Designing a nanobody against a HigA antitoxin

How does a small protein grip a surface that is both charged and greasy? On this bacterial addiction module antidote protein of the HigA family, a helical row of glutamates lies beside methionines and phenylalanines, with a proline-rich loop nearby. Charged groups need polar partners to replace the water they lose, while nonpolar groups need a close fit, and a binder has to reconcile the two.

Target sequence: MVRVPKYGPPTHPGEMLFEEFLEPLKMTQVELAERLGVSYPRINELIHGKRGVTPDTALRLERLFGMEAQFWLNLQLAWDLYHVSHSPSAKVIRKIKLLPGLARGVNG

Starting nanobody: EVQLVESGGGLVQAGGSLRLSCVASGITFRLYEMAWYRQPPGNERDWVATIARRKTNYADSVKGRFTVSRDNAKNTLYLQMNSLEPEDTATYYCWDISRNIWGQGTLVTVSS

Residues are numbered sequentially along each chain, not by an antibody scheme, and all mutations are in the binder. Each step alters the template, meaning the best design so far. Nothing here is measured in a laboratory: the structures are predicted, and each outcome is computed from the modelled interface.

1. What does Glu33→Ser + Asn100→Tyr do to the starting design? Computed binding goes down sharply. In the template, Glu33 of CDR1 hydrogen bonds to both the side chain and backbone of the target's Thr11, while Asn100 of CDR3 only grazes the target's Asn74. Serine may be too short to make those bonds, but the variant has no reliable docked structure in which to check, and the tyrosine could also contribute.

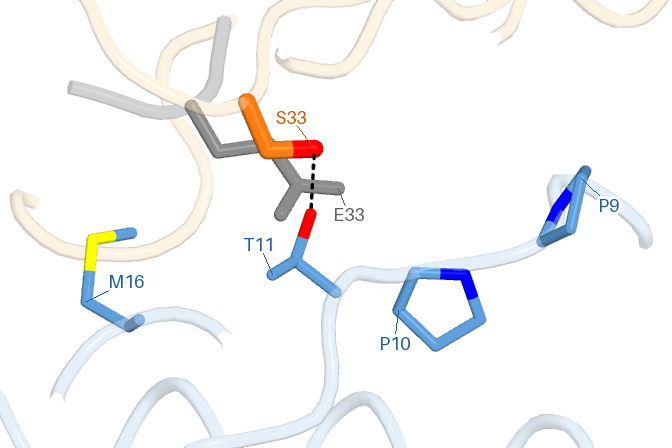
Glu33→Ser near the target's Pro9, Pro10, Thr11 and Met16, with the old side chain gray, the new one orange and target residues blue. Dashes in these pictures mark polar contacts in a single prediction; a bond that most other predictions lack is treated as absent in the text.

2. How does the smaller CDR1 pair Arg30→Ser + Tyr32→Val fare? It is disfavored by the calculation. Arg30 forms a salt bridge with the target's Glu20, and Tyr32 lies against the target's Met16, Glu20, Met67 and Phe71. Ser30 makes no lasting contact, and Val32 just brushes the target's Phe71. A charge pair and a nonpolar cover disappear together, so either loss could be responsible.

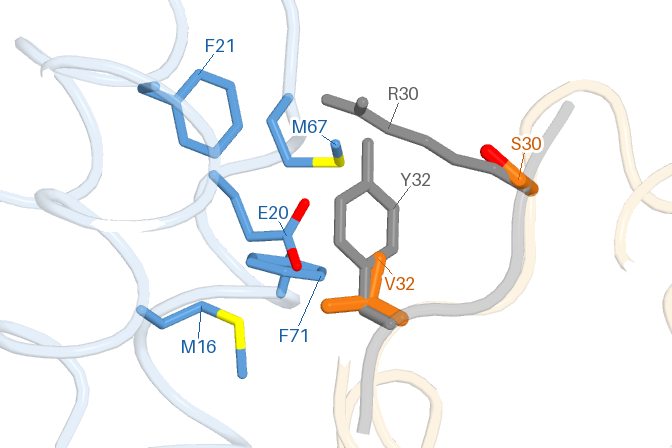
Tyr32→Val + Arg30→Ser with the target's Met16, Glu20, Phe21, Met67 and Phe71.

3. What about Arg30→Asn + Glu33→Gln + Arg54→Lys? The calculation strongly disfavors it and settles on no dependable binding mode. Asparagine removes the charge that pairs with the target's Glu20, and glutamine replaces the carboxylate at the target's Thr11 with an amide, generally a weaker hydrogen bond acceptor. These seem likelier causes than the CDR2 swap, which keeps a positive charge near the target's Glu19.

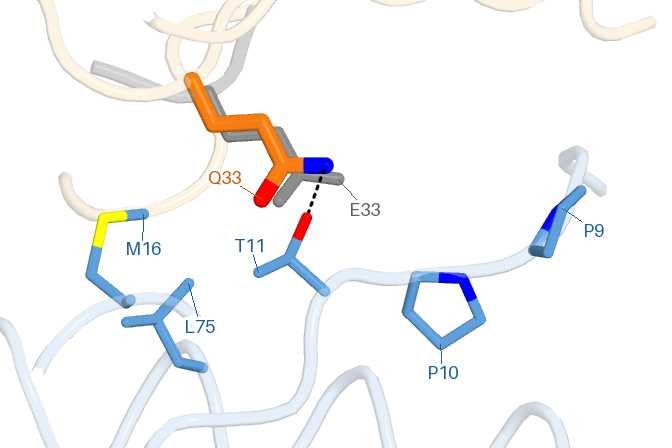
Glu33→Gln with the target's Pro9, Pro10, Thr11, Met16 and Leu75.

4. Does Tyr32→Phe + Ile97→Val make a difference? Computed binding stays about level. Phe32 still rests on the target's Met16, Glu20 and Phe71, and trades Met67 for Phe21. In CDR3, Val97 skims the target's Asn74, Leu75 and Ala78 just as isoleucine does, and framework Glu44 picks up contact with the target's Arg3. The tyrosine hydroxyl appears dispensable, but the template is unchanged.

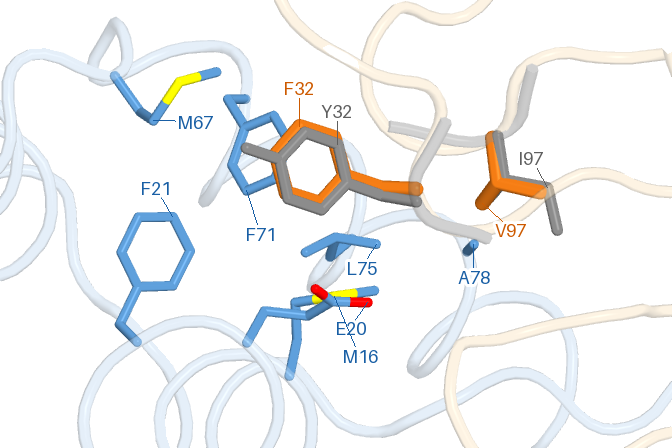
Tyr32→Phe + Ile97→Val among the target's Met16, Glu20, Phe21, Met67, Phe71, Leu75 and Ala78.

5. Where does Tyr32→Ser + Ser98→Ile + Arg99→Lys lead? Computed binding goes down. The nanobody docks differently, with Ser32 making none of the ring's contacts. Like serine, Ile98 in CDR3 bonds through its backbone to the target's Asn74, but it packs against Asn74 and Leu75 instead of Phe71 and Leu75. Lys99 remains peripheral. Extra bulk at 98 apparently does not make up for a missing ring at 32.

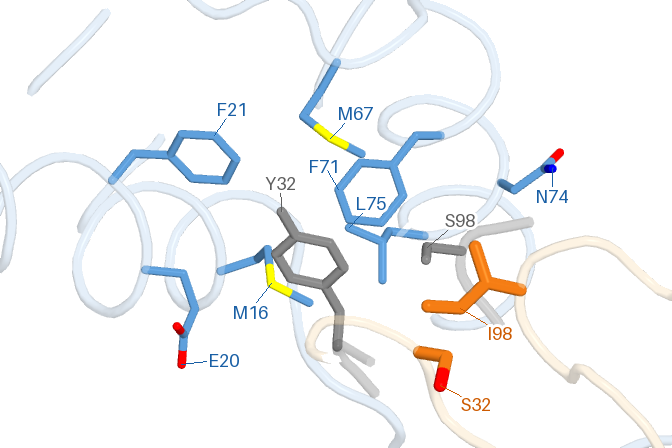
Ser98→Ile + Tyr32→Ser with the target's Met16, Glu20, Phe21, Met67, Phe71, Asn74 and Leu75.

6. How do two aliphatic replacements, Tyr32→Val + Arg99→Leu, perform? They are heavily disfavored by the calculation, leaving the binder's placement uncertain. Valine is probably too small to cover the target's Met16, Met67 and Phe71 as tyrosine does. Arg99 has only a glancing contact with the target's Asn74, so the contacts do not explain why this pair fares worse than that of step 2.

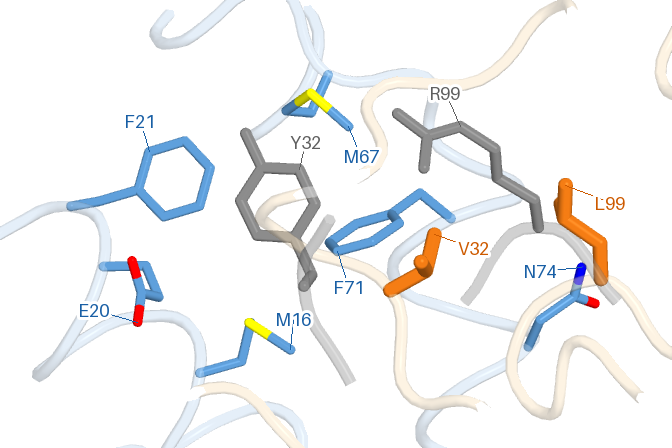
Tyr32→Val + Arg99→Leu with the target's Met16, Glu20, Phe21, Met67, Phe71 and Asn74.

7. What is the effect of Arg53→Lys + Ser98→Ala? Computed binding goes up. Lys53 in CDR2 keeps arginine's hydrogen bond to the backbone of the target's Glu19 and its packing on Glu19 and Glu20, and adds a salt bridge to Glu23. Ala98 preserves serine's contacts without putting a hydroxyl beside the target's Phe71 and Leu75. Either may help, even though framework Trp47 loses a backbone bond to the target's Lys6. This design becomes the template.

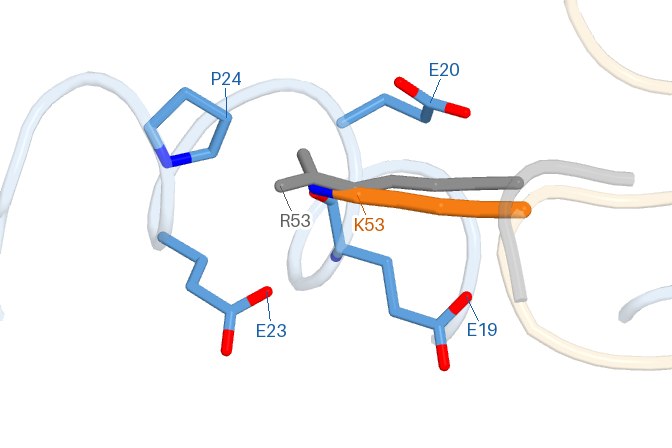
Arg53→Lys beside the target's Glu19, Glu20, Glu23 and Pro24.

8. How does the new template respond to Phe29→Gln + Ile97→Val + Ala98→Gly? The calculation favors the change, and all three mutations are carried forward. Phe29 in CDR1 has no consistent partner, whereas Gln29 hydrogen bonds to the backbone of the target's Phe65 and lies against Met67. Val97 stays at the edge, and Gly98 gives up side-chain packing but keeps its backbone bond to the target's Asn74. The binder's Arg30 also gains a bond to the backbone of the target's Glu20, and the binder's Trp102 meets the target's Gly108. The extra hydrogen bonds are a plausible source of the gain.

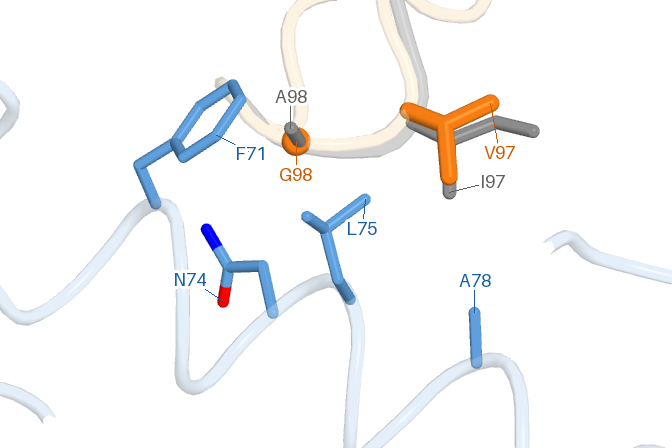
Ala98→Gly + Ile97→Val facing the target's Phe71, Asn74, Leu75 and Ala78.

9. Suppose the ring moves along CDR1, with Arg30→Trp + Tyr32→Asn? Computed binding falls steeply. Trp30 finds no stable contact, forfeiting both of arginine's links to the target's Glu20. Tyr32 in this template spans the target's Met16, Glu20, Phe21, Met67 and Phe71, of which Asn32 retains only Met16 and Phe71. Aromatic bulk seems useful only where it has a surface to lie on.

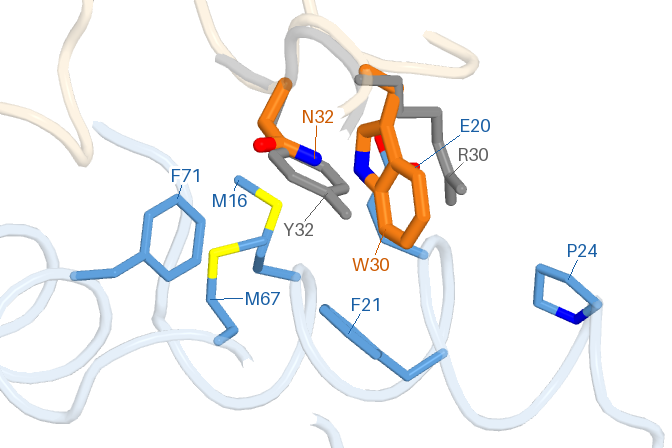
Tyr32→Asn + Arg30→Trp with the target's Met16, Glu20, Phe21, Pro24, Met67 and Phe71.

10. What comes of Arg54→Tyr + Gly98→Arg? The pair is strongly disfavored by the calculation, and no trustworthy complex emerges. In this template Arg54 forms salt bridges with the target's Glu19 and Glu23, which tyrosine cannot replace. Arginine at 98 would meanwhile bring a long, charged side chain up to the target's nonpolar Phe71 and Leu75. Both are reasonable suspects.

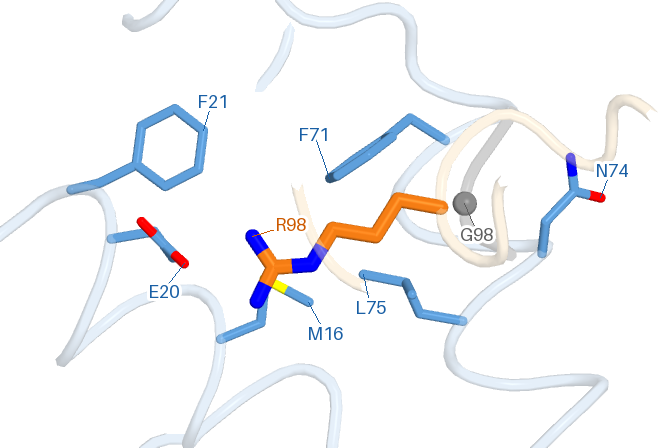
Gly98→Arg, with the variant laid onto the template's pose, near the target's Met16, Glu20, Phe21, Phe71, Asn74 and Leu75.

11. How is Tyr32→Glu + Lys53→Met received? Computed binding drops a long way. Glu32 touches only the target's Met16 and Phe71, placing an acid on a nonpolar patch near the target's Glu20. Met53 packs on the target's Glu19 and Glu20 but cannot donate lysine's hydrogen bond. The binder's Arg30 and Trp102 also lose their contacts from step 8. Making the binder more negative probably suits this acidic helix poorly.

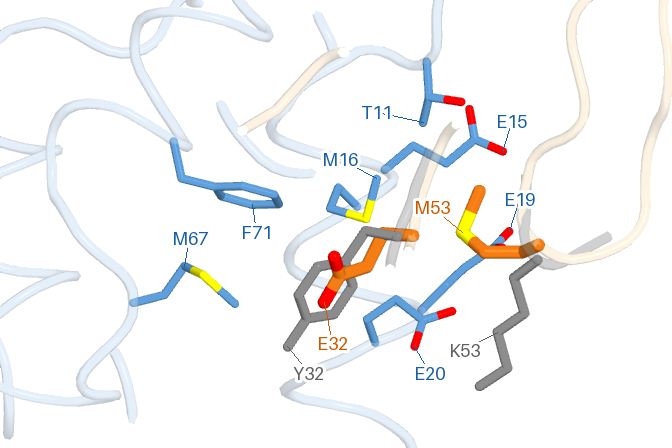
Tyr32→Glu + Lys53→Met with the target's Thr11, Glu15, Met16, Glu19, Glu20, Met67 and Phe71.

12. What happens with Tyr32→Phe + Lys53→Phe + Gly98→Lys? The calculation disfavors it by a wide margin and cannot place the binder with confidence. Phe32 is tolerated in step 4, so suspicion falls on the other two. Phe53 removes a positive hydrogen bond donor from the target's Glu19 region, while Lys98 would set a charge beside the target's Phe71 and Leu75, echoing step 10.

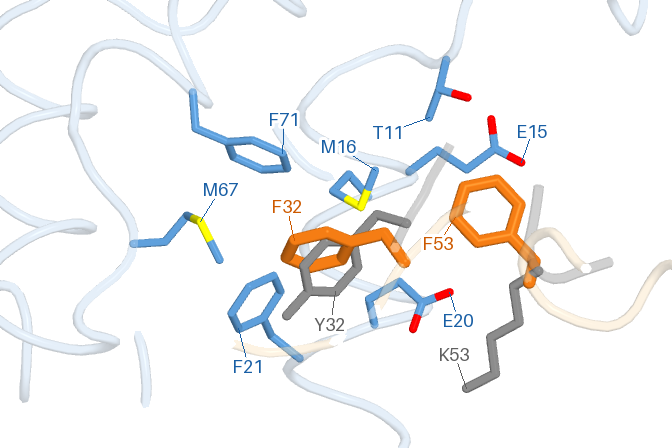
Tyr32→Phe + Lys53→Phe with the target's Thr11, Glu15, Met16, Glu20, Phe21, Met67 and Phe71.

13. How do the neutral polar residues of Arg30→Asn + Ala52→Thr + Lys53→Tyr compare? Computed binding goes down. Asn30 loses hold of the target's Glu20. Tyr53 packs on that glutamate and bonds to it through its own backbone, but lacks lysine's bond to the target's Glu19. Thr52 in CDR2, like alanine, hardly reaches the target's Thr11. Packing also lapses between the binder's Glu33 and Asn57 and the target's Thr11 and Pro9, respectively. Losing two positive charges is a likely cost.

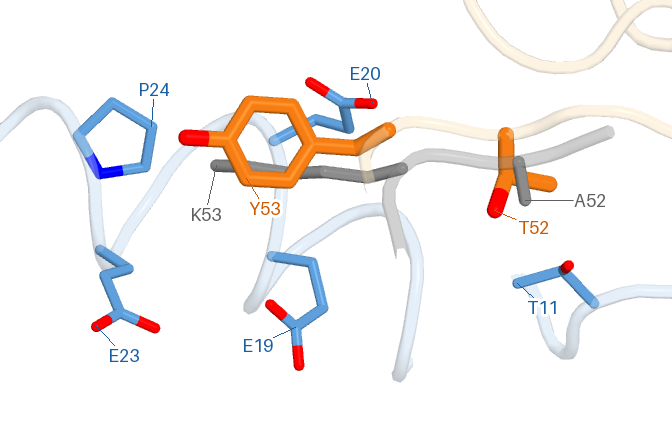
Lys53→Tyr + Ala52→Thr near the target's Thr11, Glu19, Glu20, Glu23 and Pro24.

14. What does a more hydrophobic CDR3, Gly98→Trp + Asn100→Leu, bring? Computed binding goes far down. Trp98 reaches the target's Met16, Phe21, Met67, Phe71, Trp72 and Leu75, and Leu100 packs on Asn74, but glycine's backbone bond to Asn74 is gone and the binder shifts. Although Lys53 gains a salt bridge to the target's Glu23, the binder's Tyr32, Glu33 and Trp102 all lose packing. Tryptophan may compete with Tyr32 for one patch, so added contact need not mean a better fit.

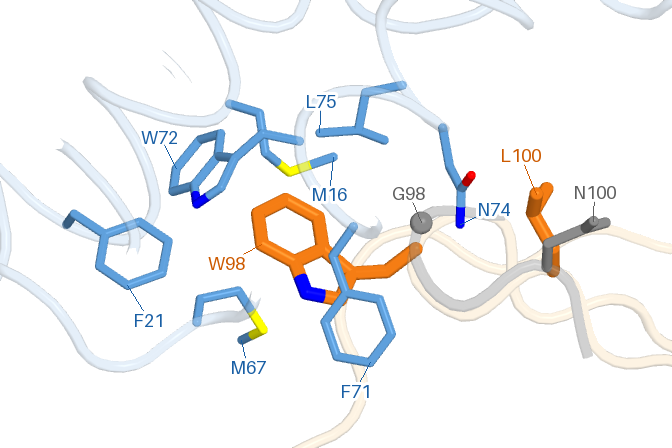
Gly98→Trp + Asn100→Leu with the target's Met16, Phe21, Met67, Phe71, Trp72, Asn74 and Leu75.

15. And Glu33→Val + Val97→Met? This pair is strongly disfavored by the calculation. Val33 still touches the target's Thr11 but makes neither of glutamate's hydrogen bonds. Met97 packs on the target's Pro10, Leu75 and Ala78 more fully than valine, and the binder's Arg99 meets the target's Phe71, while Trp102 leaves the target's Gly108. The new packing seemingly cannot repay the lost polar bonds.

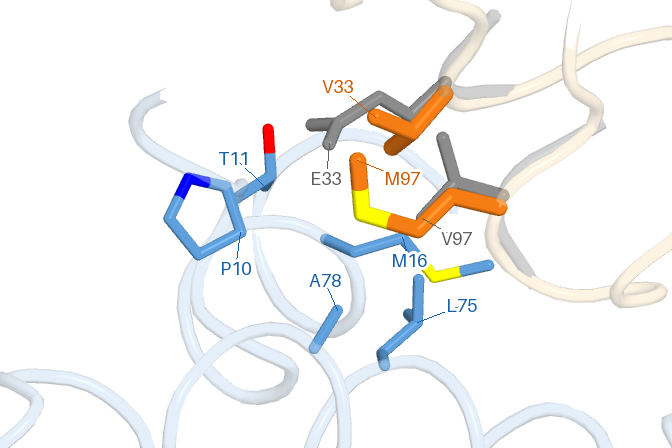
Val97→Met + Glu33→Val with the target's Pro10, Thr11, Met16, Leu75 and Ala78.

16. Do the conservative swaps Tyr32→Phe + Arg54→Lys matter? They are favored by the calculation and enter the template. Phe32 keeps all of tyrosine's partners. Lys54 still packs on the target's Glu19 and pairs with Glu23, though the salt bridge to Glu19 goes. The binder's Lys55 gains a hydrogen bond to the target's Thr11, while Lys53 and Trp102 shed some packing. That bond, or removing a hydroxyl from a greasy patch, may help, but the contacts give no clear explanation.

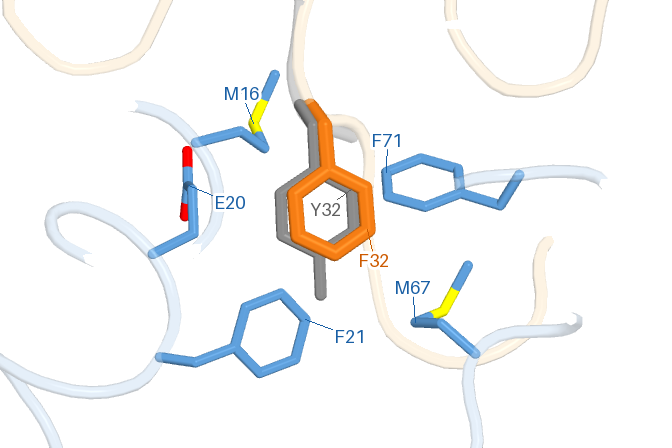
Tyr32→Phe against the target's Met16, Glu20, Phe21, Met67 and Phe71.

17. What follows from Lys53→Glu + Lys54→Arg? Computed binding declines sharply. Glu53 exchanges lysine's bond to the target's Glu19 for a backbone bond to Glu20, and its carboxylate sits close to that residue's like charge. The binder's Asn57 also leaves the target's Pro9. Arg54 keeps the salt bridge to the target's Glu23 and belongs to earlier templates, so repulsion at 53 is the more probable cause.

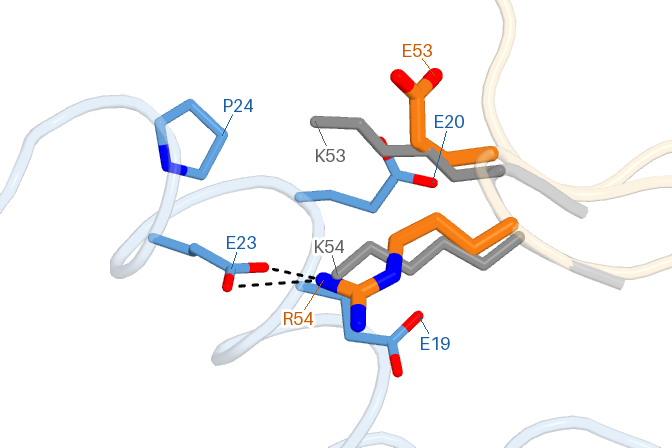
Lys53→Glu + Lys54→Arg beside the target's Glu19, Glu20, Glu23 and Pro24.

18. How does Phe32→Leu + Glu33→Tyr turn out? The calculation disfavors it heavily. Leu32 misses the target's Met16 and Phe21. Tyr33 packs on the target's Thr11, Met16 and Leu75 and bonds to the Thr11 backbone, but not to its side chain. Further off, the binder's Gln29 and Glu44 lose contacts, and its Asp46 switches from the target's Arg3 to Lys6. These scattered changes suggest a poorer overall seating.

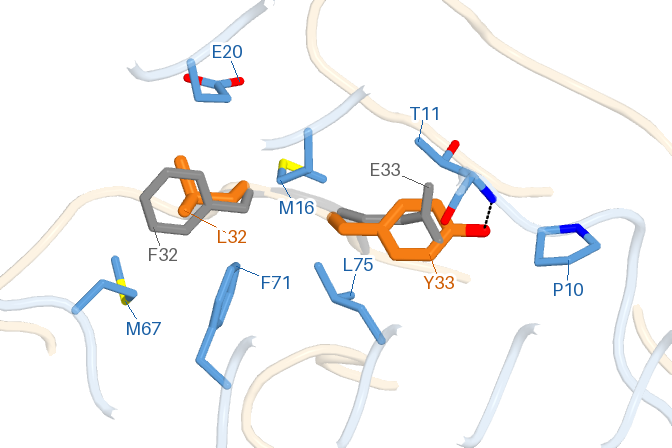
Phe32→Leu + Glu33→Tyr with the target's Pro10, Thr11, Met16, Glu20, Met67, Phe71 and Leu75.

19. What if Phe32 stays, in Thr28→Val + Glu33→Tyr? Computed binding again goes down steeply. Val28 in CDR1 loses threonine's faint contact with the target's Met67 and Glu68. Tyr33 packs on the target's Pro10, Thr11 and Leu75 but still lacks the bond to the Thr11 side chain. Gains elsewhere, including a salt bridge from the binder's Arg70 to the target's Glu20, come as Gln29 loses its grip and Glu44 leaves the target's Pro5. Tyr33, shared with step 18, is the likelier cause.

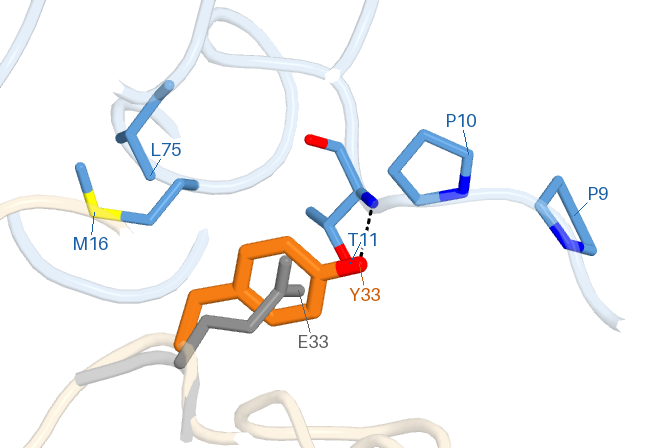
Glu33→Tyr with the target's Pro9, Pro10, Thr11, Met16 and Leu75.

The best design overall is the template from step 16, which differs from the start by Phe29→Gln + Tyr32→Phe + Arg53→Lys + Arg54→Lys + Ile97→Val + Ser98→Gly. Its computed binding is far better than the starting design's, and its interface is predicted with confidence.

Final nanobody: EVQLVESGGGLVQAGGSLRLSCVASGITQRLFEMAWYRQPPGNERDWVATIAKKKTNYADSVKGRFTVSRDNAKNTLYLQMNSLEPEDTATYYCWDVGRNIWGQGTLVTVSS

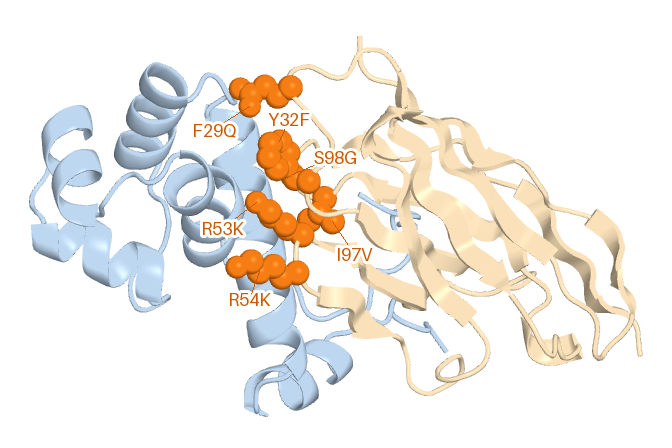
The whole final complex, with the target pale blue, the binder pale orange and side chains that differ from the start as orange spheres.

So what does this target want? Every step changes several residues, so the preferences at single positions are inferences. The predictions favor positive side chains along the target's acidic helix: binder Arg30 at Glu20, Lys53 at the Glu19 backbone, Lys54 at Glu23 and Lys55 at Glu15. They favor an aromatic ring at binder position 32, phenylalanine or tyrosine, over the target's Met16, Phe21, Met67 and Phe71, and glutamate at 33 to bond with both parts of the target's Thr11.

Around this core, the favored design has Gln29 reaching the backbone of the target's Phe65, and a small residue at 98 whose backbone bonds to the target's Asn74. The framework takes part too, with binder Tyr37, Glu44, Asp46 and Trp47 lining the target's stretch from Arg3 to Pro9, although no step mutates them.

The predictions argue against shrinking the ring at 32, replacing Glu33, removing the positive charge at 30, 53 or 54, placing an acid at 32 or 53, and putting a large side chain at 98. They favor keeping the polar bonds intact over trading them for extra hydrophobic contact.